Student: What chemical problem does a binder face on the LA2681-like HEPN domain-containing protein from Thermomonas carbonis?

Tutor: The site mixes leucines and isoleucines with charged and polar groups, so a binder must cover greasy surface without stranding polar atoms away from water. All structures and outcomes here are computed predictions, with nothing measured experimentally.

Student: The target sequence is: MSKVWIPTSKQHELLFAELGRCVYVFQGIEARLKMMLPHLIPPGKDASLAGEDPSNWRLYLDSKNTLGPLIQKLKEHVDSSHPELLDRDWTQIVKYRNEVMHHYVEQPFSRLDTESKFYEALNFLRHRRETAVPLLLILQDICIGLIDRLESDGAHTESIKLQWRAPNNSFKPRPLRGSA

The starting design, a 76-residue minibinder, is: MSEEAEYISSPAFNIVAVILLIAKRNGRSPLIDAVKEQLKKNPELLKKFIKYAKYVKKNSPKGKEVAEEALKLLEE

Substitutions are always in the binder, and the template is the best design so far. What does Asn14Lys do? Asn14 hydrogen-bonds to the target's Asp89.

Tutor: The predicted effect is neutral, so the template stays. Lysine forms a salt bridge with Asp89, probably just trading one polar contact for a comparable one.

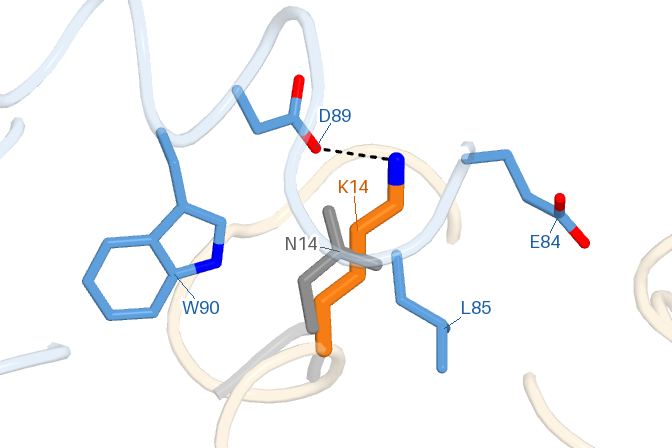
Asn14Lys near the target's Asp89 and Trp90, with the old side chain gray, the new one orange and target residues blue. Throughout, dashed lines are the polar contacts of just the one model drawn; the discussion ignores those that don't recur across predictions.

Student: What about Ile8Met + Leu31Asn + Glu69Tyr? Leu31 lies against the target's Leu40 and Leu146, Ile8 grazes its Pro134, and Glu69 has no regular partner.

Tutor: This candidate is expected to be a weaker binder, and cannot be placed reliably on the target. A polar amide between leucines is a plausible cause, though the other substitutions may contribute.

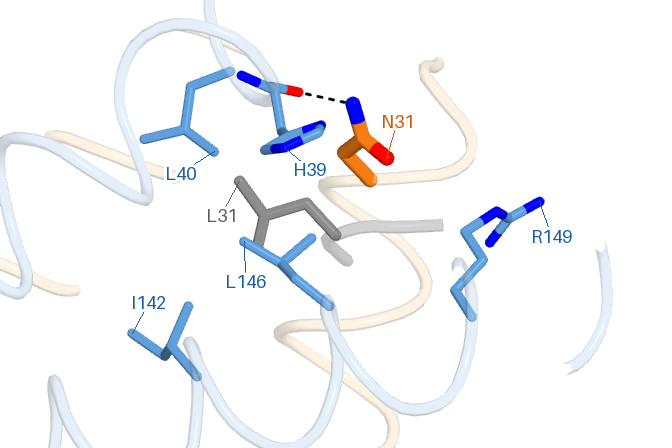
Leu31Asn with the target's Leu40, Ile142 and Leu146.

Student: And Leu31Tyr + Asp33Val? Besides Leu31's leucine contacts, this involves Asp33, which rests on the target's Arg149 and hydrogen-bonds to it through the backbone.

Tutor: The score is essentially level, and the template stands. Tyrosine meets the target's His39 and Leu146, while valine only brushes Arg149. The ring may preserve enough nonpolar cover to replace leucine.

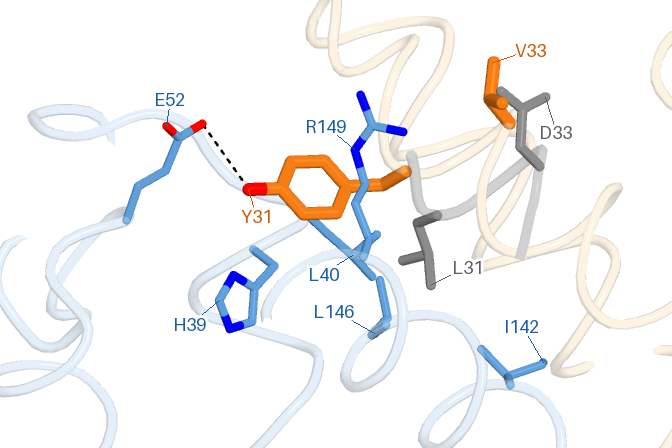
Leu31Tyr + Asp33Val near the target's His39, Leu146 and Arg149.

Student: Ile19, on the binder's second helix, sits against the target's Met36 and Leu40. How does Ile19Asp fare?

Tutor: It is predicted to impair binding, and no dependable pose emerges. A carboxylate would likely give up its water here with nothing to compensate its charge.

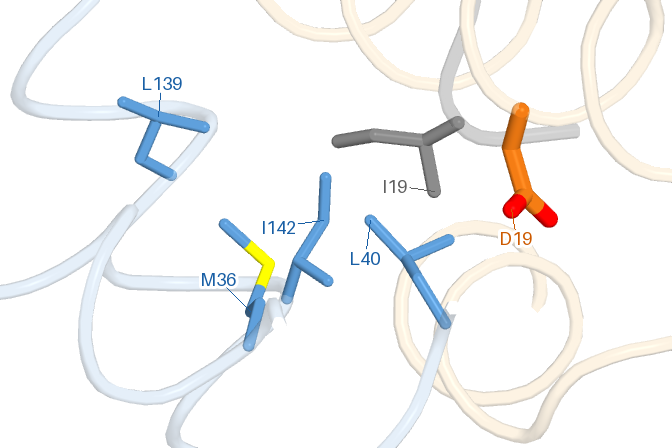
Ile19Asp laid onto the earlier design's pose, with the target's Met36, Leu40, Leu139 and Ile142.

Student: What of Ala12Thr + Ala17Glu + Ala23Glu on that helix? Ala12 lightly touches the target's Pro134, Leu135 and Ile138, Ala23 grazes its Leu40, and Ala17 makes no lasting contact.

Tutor: The predicted effect is strongly negative, with no trustworthy placement. Larger, more polar side chains may crowd the interface or disturb the binder's fold, but no single culprit can be named.

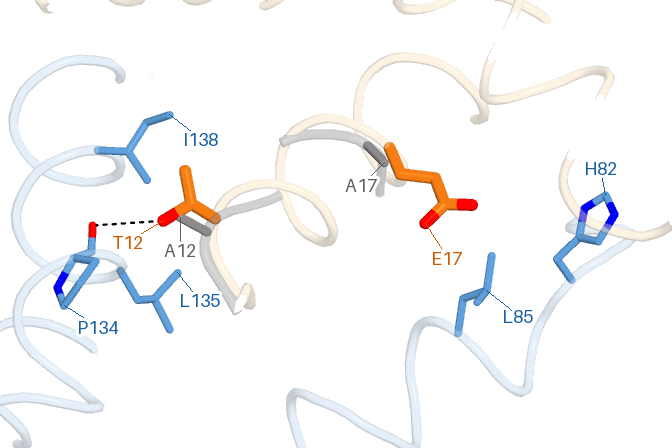
Ala12Thr + Ala17Glu with the target's Leu85, Pro134, Leu135 and Ile138.

Student: Val16 contacts the target's Ile138. What happens with Val16Trp?

Tutor: The candidate is inferior by the score, and its position on the target is uncertain. Tryptophan is hydrophobic too, so I suspect the indole is simply too bulky.

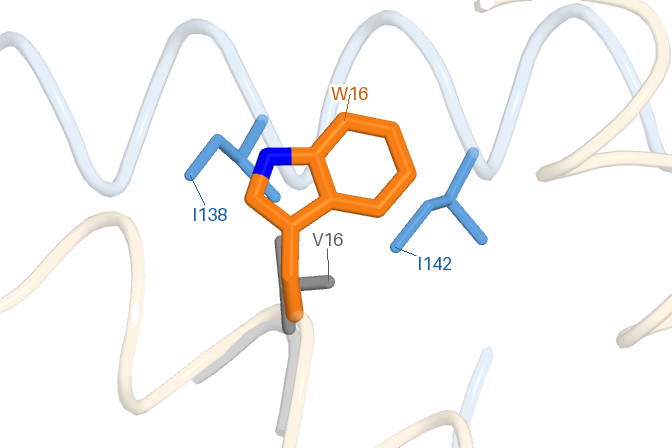
Val16Trp beside the target's Ile138 and Ile142.

Student: Pro30, on the binder's third helix, just reaches the target's Leu146 and Arg149. What does Pro30Leu do?

Tutor: The modelled interface improves, and this becomes the template. Leucine settles against the target's Leu146, Arg149 and Leu150. Its longer side chain probably covers nonpolar surface that proline leaves open.

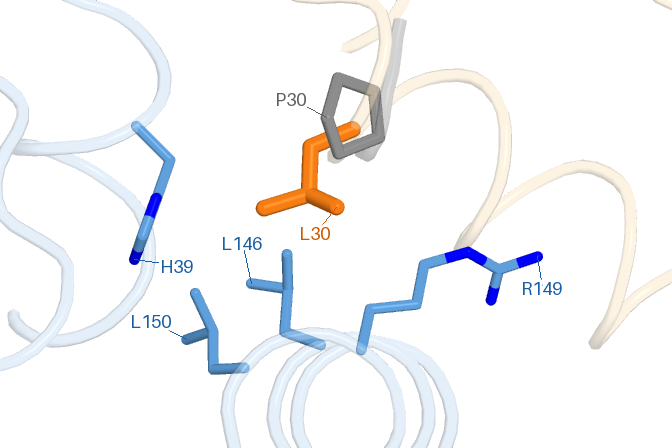
Pro30Leu with the target's Leu146, Arg149 and Leu150.

Student: How about Arg28Trp + Glu65Leu + Val66Leu? Arg28, in a loop, lies on the target's His39 and Leu40. Val66 meets its His82 and Leu85, and Glu65 skims His82.

Tutor: This is expected to be a much weaker binder, with no reliable pose. Tryptophan may fit poorly where flexible arginine follows the surface, but either leucine could also be responsible.

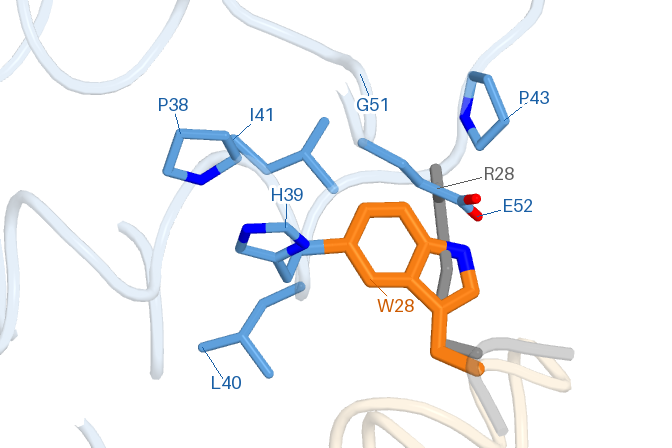
Arg28Trp near the target's Pro38, His39, Leu40 and Ile41.

Student: And Ser10Asn + Val18Gln + Ile32Val? Ser10 hydrogen-bonds to the target's Asp89, Val18 nestles against its Val78, Leu85 and Leu86, and Ile32 has no consistent contact.

Tutor: Predicted binding hardly changes, so Pro30Leu remains the only substitution kept. The binder shifts, and Gln18 hydrogen-bonds to the target's Asp89, Trp90 and Leu85 backbone, while Asn10 and Val32 find no stable partner. Gains and losses may cancel.

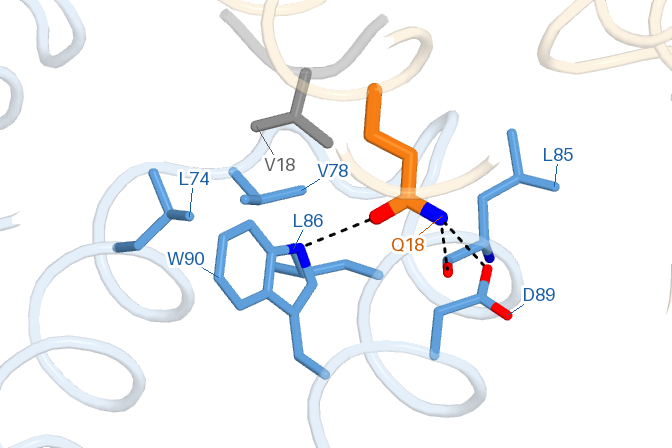
Val18Gln among the target's Leu85, Leu86, Asp89 and Trp90.

Student: Glu37 forms a salt bridge with the target's Arg149, and Gln38 rests on its Asp141. What comes of Glu37Lys + Gln38Lys?

Tutor: The modelled interface deteriorates. Lys38 gains a salt bridge to Asp141, but Lys37 loses the one to Arg149 and hardly reaches it. Setting a positive charge near arginine probably costs more than the new pair returns.

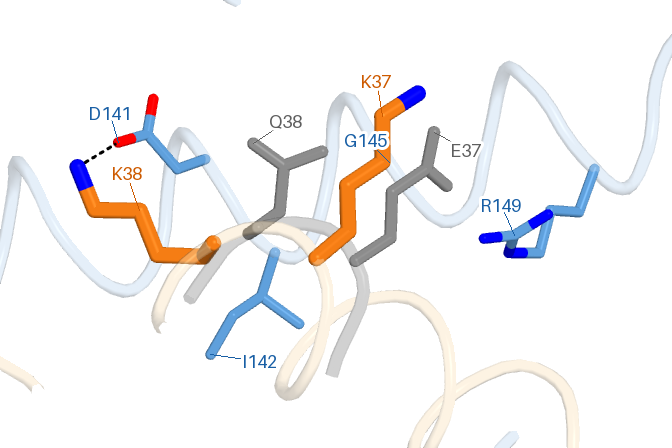
Glu37Lys + Gln38Lys with the target's Asp141 and Arg149.

Student: Ile22 is surrounded by the target's Leu40, Leu74, His77 and Val78. What about Ile22His?

Tutor: It is predicted to impair binding severely. Histidine hydrogen-bonds to the Leu40 backbone but loses Leu74, and the binder's Arg25 loses its bond to the His77 backbone. A flat, polar ring seems a poor filler for this largely greasy pocket.

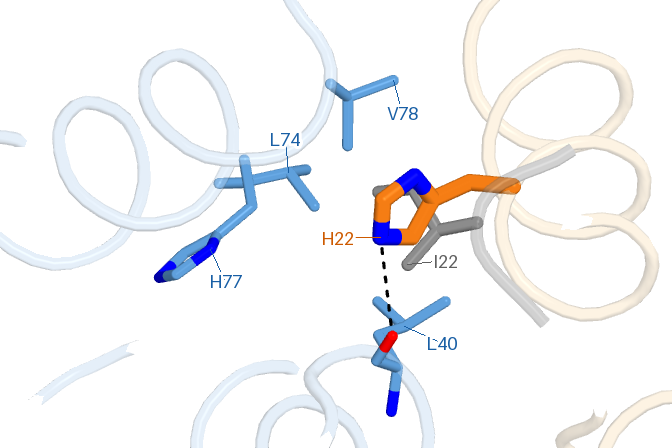
Ile22His with the target's Leu40, Leu74, His77 and Val78.

Student: What does Ala34Val + Val66Thr give? Ala34 faces the target's Gly145 and Leu146, and Val66 its His82 and Leu85.

Tutor: The pair is superior by the score, and both enter the template. Val34 also reaches the target's Ile142, plausibly using room beside the glycine. Thr66 keeps valine's shape and contacts while adding a hydrogen bond to His82. Either could explain the gain.

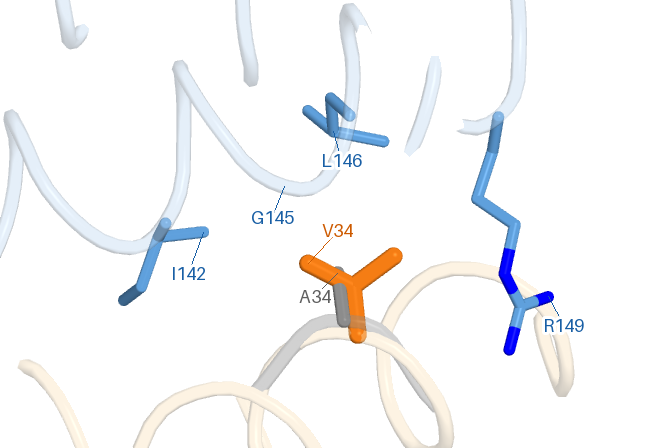
Ala34Val with the target's Ile142, Gly145 and Leu146.

Student: What about Val18Gln alone? Val18 now touches the target's Val78 and Leu86.

Tutor: The predicted effect is negligible, and it is not kept. Glutamine retains Leu86 and hydrogen-bonds to the target's Trp90, apparently making up for the lost Val78 contact.

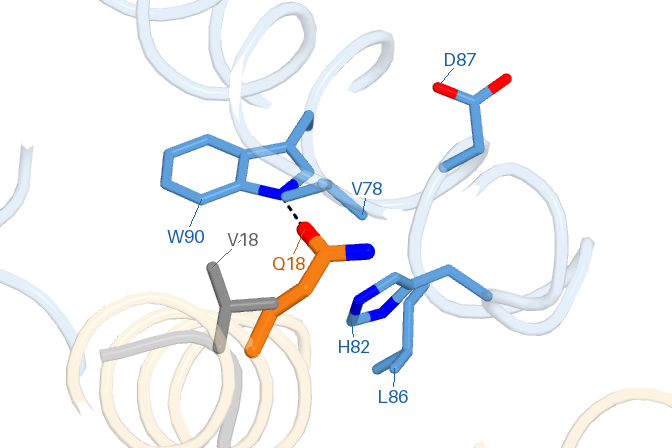
Val18Gln with the target's Val78, Leu86 and Trp90.

Student: And Ile15His + Glu69Asp? Ile15 sits against the target's Trp90, Leu135 and Leu139, while Glu69 grazes its His82.

Tutor: The score shows no real difference, so the template holds. His15 hydrogen-bonds to Trp90 and lies against it and the target's Pro134, Leu135 and Ile138. Asp69 has no regular partner. Ring packing plus a hydrogen bond may be what makes histidine tolerable here.

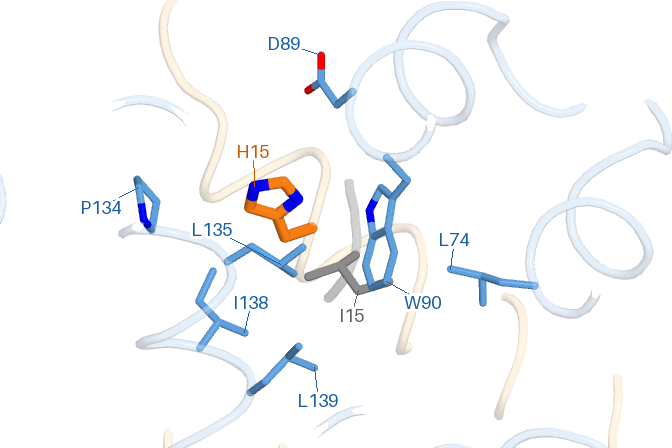
Ile15His among the target's Trp90, Pro134, Leu135 and Ile138.

Student: How does Arg25Phe + Glu37Phe + Leu45Phe fare? Arg25 and Glu37 form salt bridges with the target's Asp79 and Arg149 respectively, and Leu45 brushes its Ile138.

Tutor: The modelled interface deteriorates sharply, and the pose moves. Phe25 lies on Asp79, Phe37 loses touch with the target, and Phe45 presses on Ile138. Losing the charge pairs is a likely cause, though added bulk may matter too.

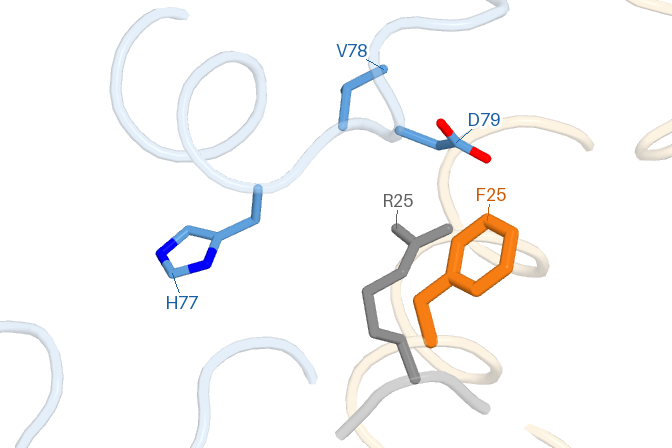
Arg25Phe near the target's His77, Val78 and Asp79.

Student: What about Val18Gln + Gln38Arg + Gly63Lys? Val18 contacts the target's Val78 and Leu86, Gln38 its Asp141, and Gly63 nothing consistently.

Tutor: The predicted effect is positive, and all are carried forward. The binder shifts, and Gln18 hydrogen-bonds to the target's Asp87 and Trp90. Arg38 pairs with the target's Asp141 and bonds to its backbone, while Lys63 pairs with its Asp89. Since Val18Gln alone is neutral, the new salt bridges probably matter, perhaps together with it.

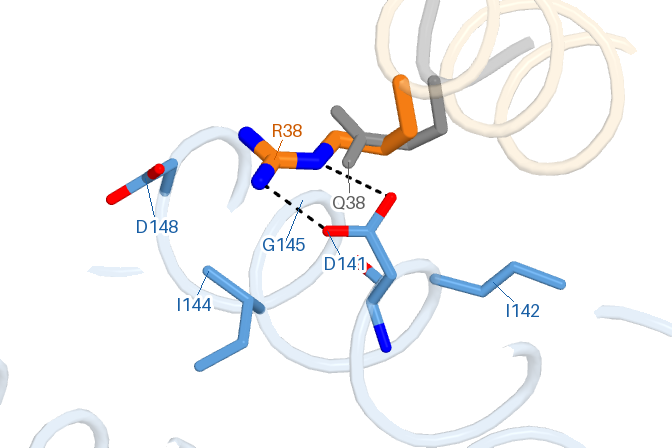
Gln38Arg with the target's Asp141, Ile144 and Gly145.

Student: And Asn14Ser + Ile32Val? Asn14 now hydrogen-bonds to the target's Asp87 and Asp89, and Ile32 still lacks a partner.

Tutor: It is expected to bind about as well, leaving the template unchanged. Serine keeps only the Asp89 bond, suggesting the other is dispensable, and Val32 makes no lasting contact.

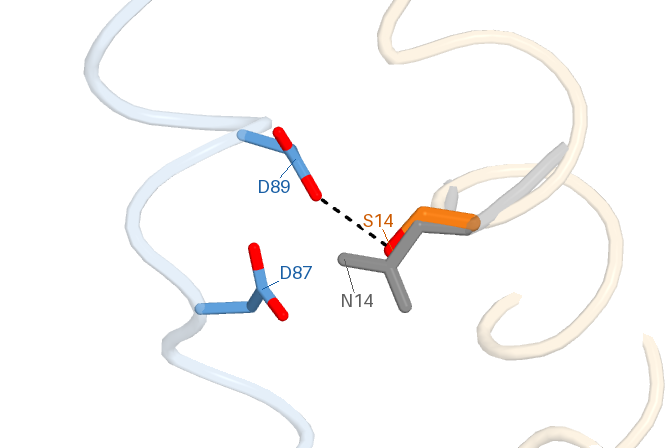
Asn14Ser beside the target's Asp87 and Asp89.

Student: Which design is best overall?

Tutor: The one carrying Val18Gln + Pro30Leu + Ala34Val + Gln38Arg + Gly63Lys + Val66Thr. It is expected to be a far stronger binder than the start, and its interface is confidently modelled.

Its sequence is: MSEEAEYISSPAFNIVAQILLIAKRNGRSLLIDVVKERLKKNPELLKKFIKYAKYVKKNSPKKKETAEEALKLLEE

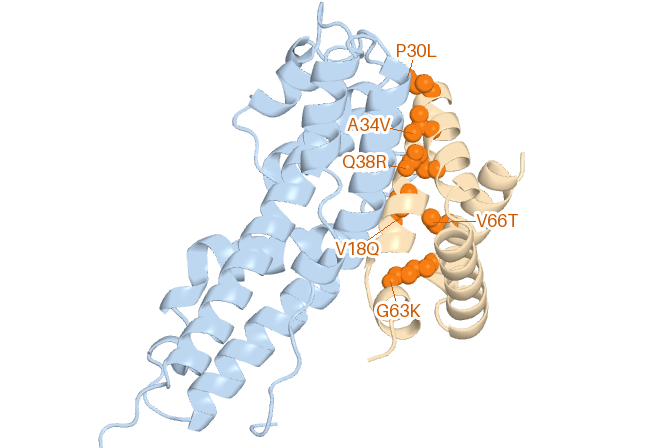
The final complex, with the target pale blue, the binder pale orange and side chains that differ from the start as orange spheres.

Student: So what does this target want from a binder?

Tutor: The predictions favor a closely fitted aliphatic center. The binder's Val16 covers the target's Ile138, Ile19 its Met36 and Leu40, and Ile22 its Leu74 and Val78. Binder Leu30, Leu31 and Val34 extend that cover along the target helix from Ile142 to Arg149.

Around this center, they favor complementary charges: binder Glu37 opposite the target's Arg149, Arg38 opposite Asp141, and Lys63 opposite Asp89, although this evidence comes from combined substitutions. Binder position 14 accepts several hydrogen-bond donors, 18 takes valine or glutamine, and 15 and 31 appear to tolerate rings.

They disfavor aspartate at binder position 19, histidine at 22 and tryptophan at 16. Less certainly, they argue against asparagine at 31, enlarging the second helix's alanines, removing Glu37's negative charge, and putting aromatic rings in place of Arg25 or Arg28.